How can a small antibody domain grip a surface that mixes charged and oily groups? The site here, on a ribonuclease inhibitor-like protein from Percomorphaceae fish, sets glutamates beside nonpolar side chains and stretches of loop. Burying polar groups costs them their water, so a binder must supply partners for them while fitting the shape around them.

Target sequence: MEMKDLSVHQEIQEFLKSKNKSKKKLSEIHCSALAYTLQMSEEVLDQLDLDQYNTSREGKRRLIPAVRNCRKFRIPEPCGLSETHYEIVASALKSNPFHLTELDLRNNDIQYSSMEVLCSGLESPNCRLQTLRSEH

Starting nanobody: QVQLQESGGGLVQPGGSLRLSCAASGSDSIINVTGWYRQTPGNQRELVATISSRGRITYADSLKGRFTISRENAENTVYLQMNSLKPEDTAIYYCKYRTLDYGFNISDYWGQGTQVTVSS

All structures and binding outcomes here are computed, and none is measured. Numbering runs sequentially along each chain, with no antibody scheme. Mutations are always in the nanobody, and each design is made from, and compared with, the best so far, called the working design.

Could you estimate whether I31->W, V33->H, T50->L and R54->K together strengthen, weaken or preserve binding?

Prediction: They weaken it greatly, and no reliable bound arrangement emerges. In CDR1, I31 lies against target C119 and E123, and V33 against E123. In CDR2, T50 grazes target E123 and P125, while R54 forms salt bridges with target E116 and E123. Larger side chains may crowd the target's helix, and lysine may not span both glutamates, but no single mutation can be blamed.

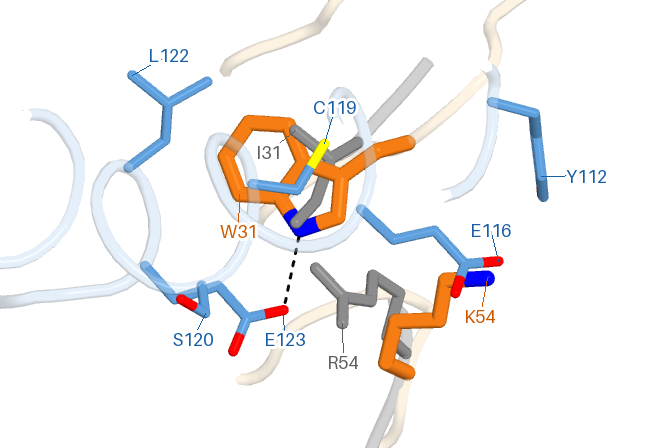
R54->K and I31->W near target E116, C119 and E123, with old side chains in gray, new ones in orange and target residues in blue. Here and below, any dashes link polar atoms that lie close in one sampled model; the text follows the consensus of the predictions, so the two can differ.

Should I expect S52->R to leave binding intact, or change it?

Prediction: Change it, much for the worse. S52 in CDR2 sits against target E123 and hydrogen-bonds to it; with arginine, the model cannot place the nanobody convincingly. A positive charge might seem to suit glutamate, but this position probably lacks room for so long a side chain.

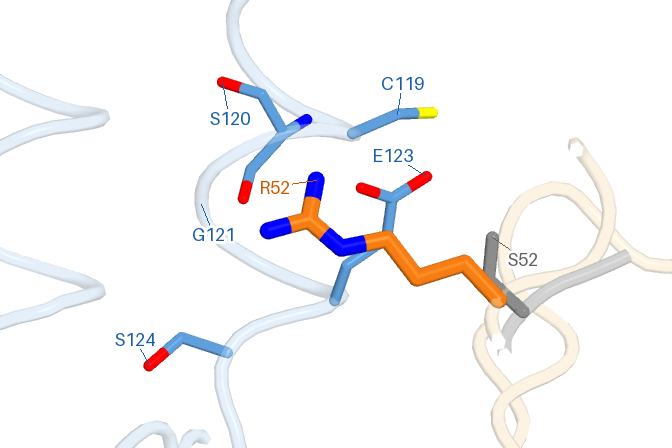
S52->R, laid onto the earlier design's pose, near target S120, E123 and S124.

Is the pair R56->S and D101->S deleterious to binding?

Prediction: No; it is advantageous, and this becomes the working design. At CDR2 position 56, a salt bridge to target E123 gives way to a serine hydrogen bond. CDR3 position 101 has no lasting target contact either way, and nearby F104 loses touch with target L132. Since R54 already pairs with that glutamate, R56 may be redundant, although either mutation could account for the gain.

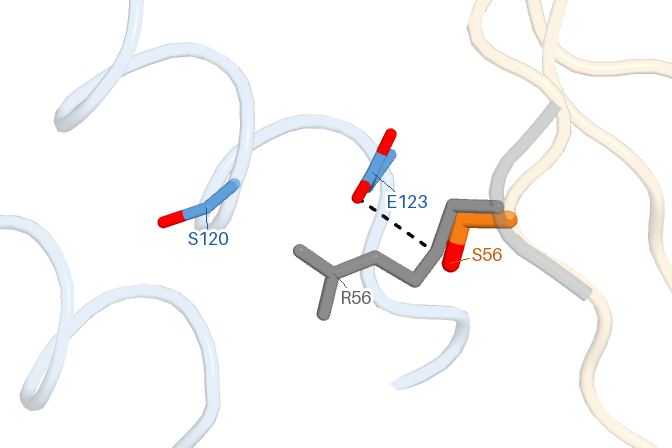
R56->S beside target S120 and E123.

Indicate whether combining T58->L, R98->Y, G103->Y and F104->G raises, lowers or preserves binding.

Prediction: Lowers it sharply, leaving no trustworthy complex. Beforehand, T58 in CDR2 rests on target P125. In CDR3, R98 hydrogen-bonds to the backbone of target L129, G103 skims target E135, and F104 covers target M115, S134 and E135. Losing both the arginine and the phenylalanine ring plausibly loosens CDR3, though the effects cannot be separated.

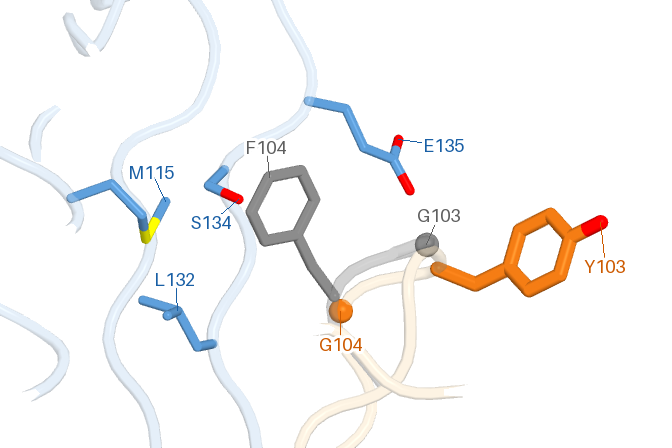
F104->G and G103->Y near target M115, L132, S134 and E135.

Does S52->T with R98->Y reduce binding?

Prediction: Yes, severely, with no dependable docking. Threonine keeps the hydroxyl that S52 offers target E123 but adds a methyl group in what may be tight quarters. Tyrosine replaces the flexible, charged donor that reaches the backbone of target L129. Either change could be responsible.

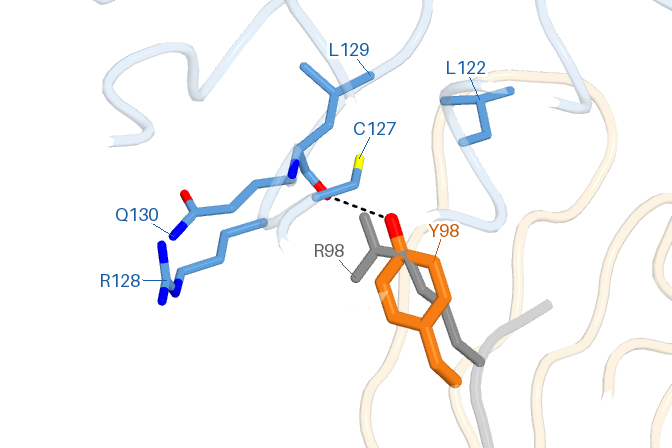
R98->Y near target C127, R128 and L129.

What is your best estimate of the effect of I31->M on binding?

Prediction: It strengthens binding, and M31 joins the working design. This CDR1 side chain keeps its contacts with target C119 and E123 and now reaches target L122. Unbranched and flexible, methionine probably settles further onto the nonpolar part of the helix. The gain comes even though S56 loses its hydrogen bond to target E123, suggesting that bond is dispensable.

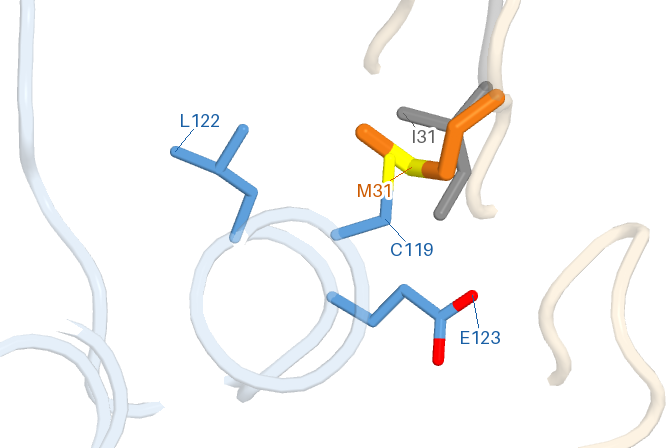
I31->M against target C119, L122 and E123.

Should I expect M31->F, S56->R, S101->D and G103->S together to change binding?

Prediction: Yes, for the worse. F31 touches the same target residues as methionine, and F104 regains target L132. Positions 101 and 103 make no persistent contact before or after. The restored R56, however, lies near target K94 instead of bridging to target E123. Repulsion between these positive charges may contribute, so the loss cannot be pinned on phenylalanine.

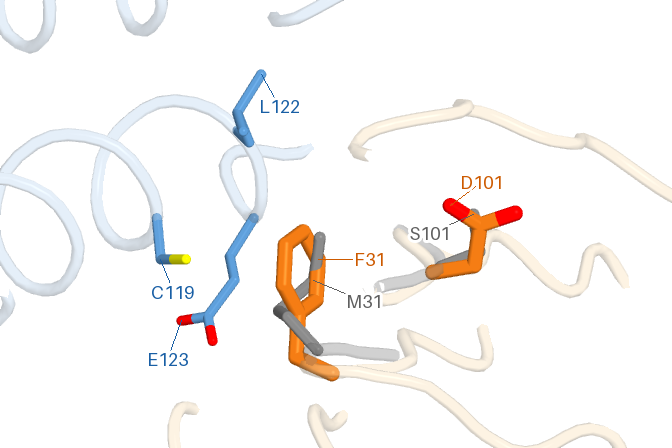
M31->F and S101->D, shown with target C119, L122 and E123.

Is the set M31->I, S52->N, S56->R and G103->R deleterious to binding?

Prediction: Yes, highly deleterious; no credible binding mode remains. The set gives up methionine's reach to target L122, replaces the serine bonded to target E123, and puts arginines at two positions with little or no contact. The starting design accommodates I31 and R56, so suspicion falls more on N52 or R103. Asparagine can donate hydrogen bonds, but may fit poorly where serine sits.

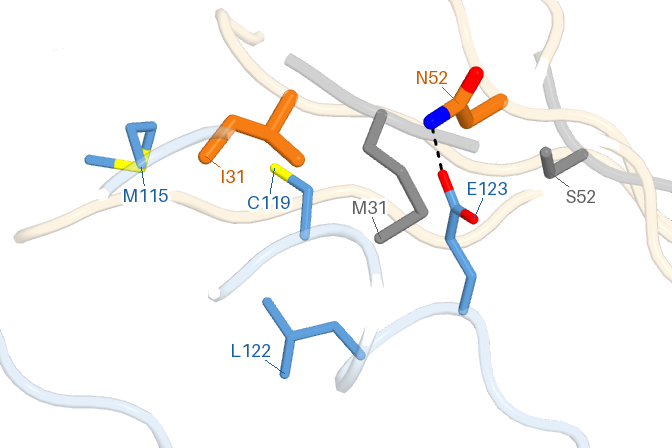
M31->I and S52->N near target C119, L122 and E123.

Indicate whether M31->D, R54->G, T58->L and G103->N jointly raise, lower or preserve binding.

Prediction: They lower it drastically, and the nanobody's placement becomes uncertain. Aspartate puts a negative charge where M31 meets target C119, L122 and E123, while glycine removes R54's salt bridges to target E116 and E123. Both changes look ill suited to an acidic helix. The roles of L58, at the contact with target P125, and of N103, at a previously noncontacting position, are unresolved.

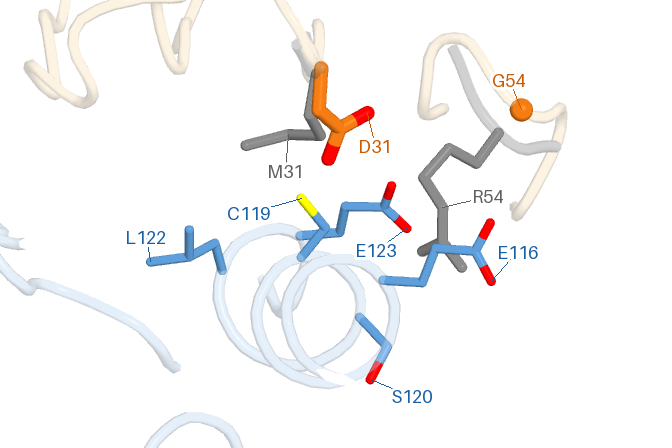
M31->D and R54->G near target E116, C119, L122 and E123.

Does R98->G with L100->Y reduce binding?

Prediction: Yes, by a wide margin, and no convincing complex forms. In the working design, R98 hydrogen-bonds to the backbone of target C127 and L129, and L100, also in CDR3, leans on target L132. Glycine has no side chain to make those bonds, and tyrosine may be too bulky for the leucine's place.

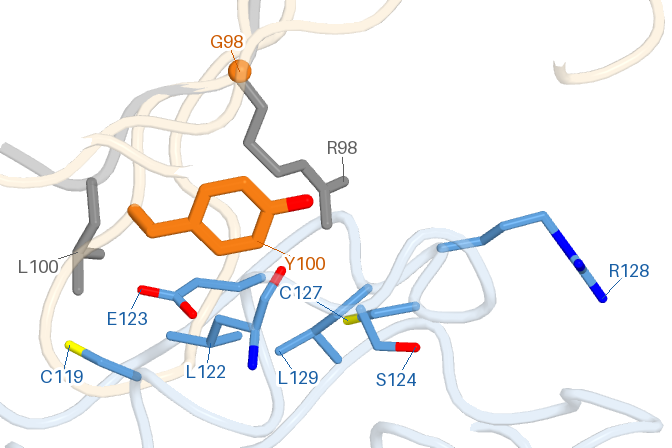
L100->Y and R98->G, laid onto the earlier design's pose, near target L122, C127 and L129.

Could you estimate whether T50->R with R98->K strengthens, weakens or preserves binding?

Prediction: Weakens it greatly, with no well-defined bound position. Lysine keeps R98's charge but lacks the broad guanidinium group that bonds to the backbone of target C127 and L129. Charge alone may be insufficient, although a long arginine at position 50, where threonine only brushes target P125, could also explain the loss.

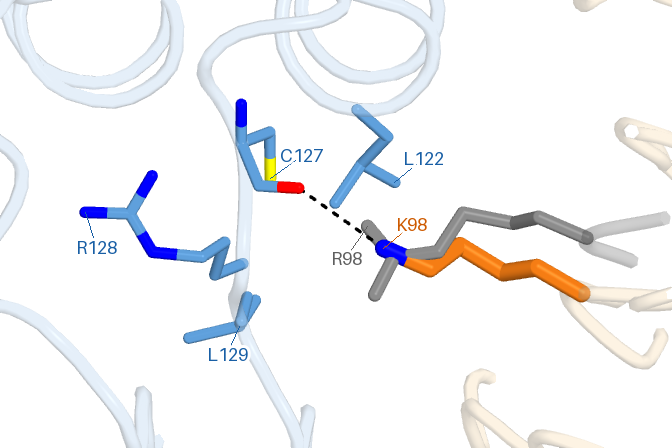
R98->K near target L122, C127 and L129.

Should I expect T50->M, R98->M, F104->Q and I106->Y together to leave binding intact, or change it?

Prediction: Change it, far for the worse, with no reliable fit to the target. M98 cannot donate arginine's side-chain hydrogen bonds, and Q104 removes the ring from target M115 and S134. Tyrosine enlarges CDR3 residue 106, which nestles against target L129 and L132, and methionine enlarges residue 50 beside target P125. Lost bonding and disturbed packing may both contribute.

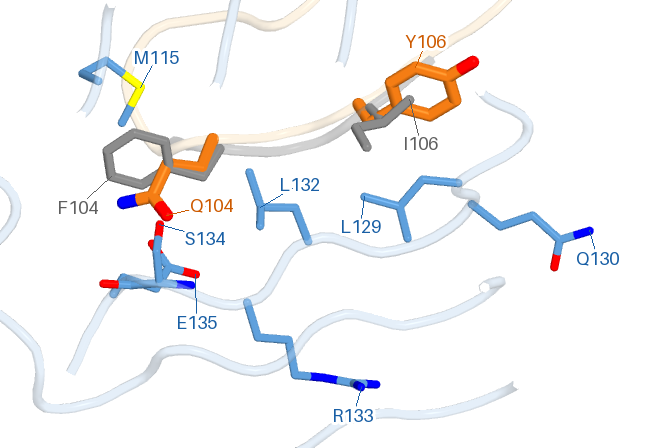
F104->Q and I106->Y, laid onto the earlier design's pose, near target M115, L129, L132 and S134.

Is the combination S53->N, T58->I, G103->S and F104->Y deleterious to binding?

Prediction: No; it is advantageous, and all four mutations enter the working design. I58 keeps the contact with target P125, and Y104 those with target M115 and S134. S103 just reaches target E135, while CDR2 position 53 remains without stable contact. Isoleucine may suit the nonpolar proline ring better than threonine, but such similar contacts do not reveal the source of the gain.

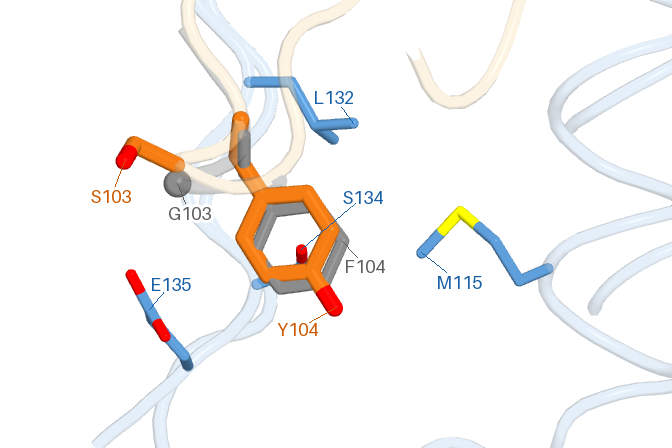
F104->Y and G103->S near target M115, S134 and E135.

Indicate whether T50->S raises, lowers or preserves binding.

Prediction: Roughly preserves it, so the working design keeps T50. Both side chains make only glancing contact with target P125, which suggests that threonine's methyl group contributes little.

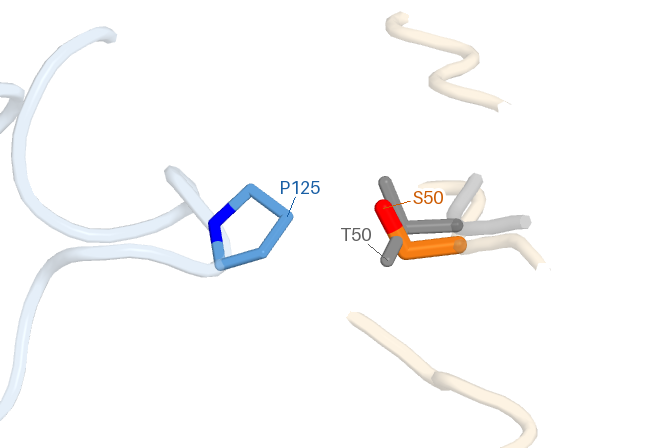
T50->S beside target P125.

Does R98->T reduce binding?

Prediction: Yes, heavily. R98 hydrogen-bonds to the backbone of target L122, C127 and L129, whereas T98 holds no consistent contact. Threonine is presumably too short to reach those carbonyls. As a lone mutation, it shows that the prediction depends on this arginine, in keeping with the losses in every other design that replaces it.

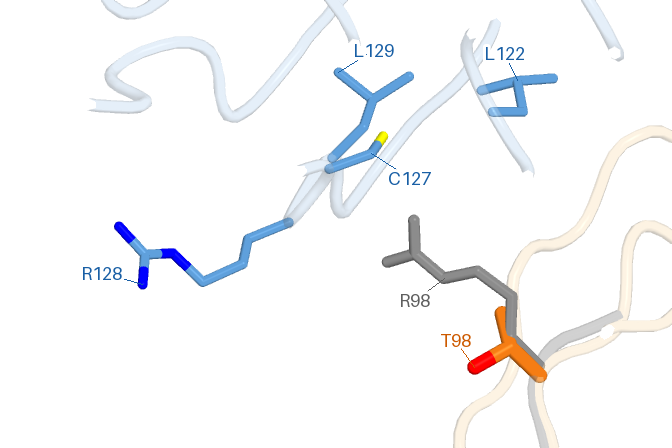
R98->T near target L122, C127 and L129.

The best design overall carries I31->M, S53->N, R56->S, T58->I, D101->S, G103->S and F104->Y. It is predicted to bind far better than the starting nanobody, with moderate confidence in the modelled interface.

Final nanobody: QVQLQESGGGLVQPGGSLRLSCAASGSDSIMNVTGWYRQTPGNQRELVATISNRGSIIYADSLKGRFTISRENAENTVYLQMNSLKPEDTAIYYCKYRTLSYSYNISDYWGQGTQVTVSS

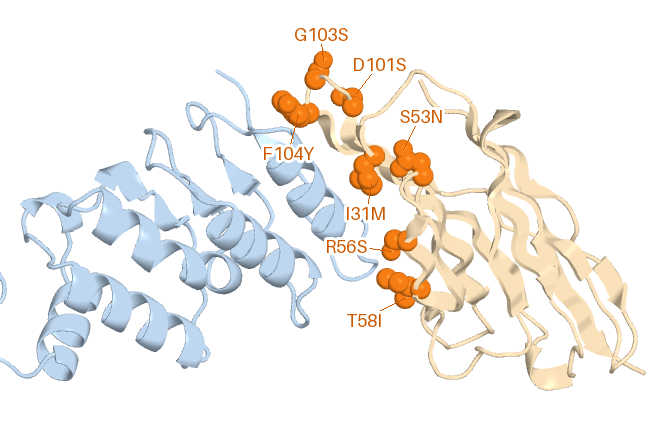
The whole final complex, with the target in pale blue, the nanobody in pale orange and side chains that differ from the start as orange spheres.

The predictions favor a binder with arginine at 98, bonding to the backbone of target L122, C127 and L129, and a small serine at 52, bonding to target E123. They also support keeping R54 between target E116 and E123, although it is never changed alone.

Around these polar contacts, they favor flexible, nonpolar methionine at 31 against target C119 and L122. The best design also places V33 against target E123, I58 and framework L47 on target P125, an aromatic ring at 104 over target M115, and aliphatic L100 and I106 against target L132.

The clearest things to avoid are losing R98 and putting arginine at 52. On weaker evidence from combined mutations, the predictions also disfavor other enlargements of S52, bulky residues at 50, negative charge at 31, loss of the ring at 104, and arginine at 56, where it can approach target K94.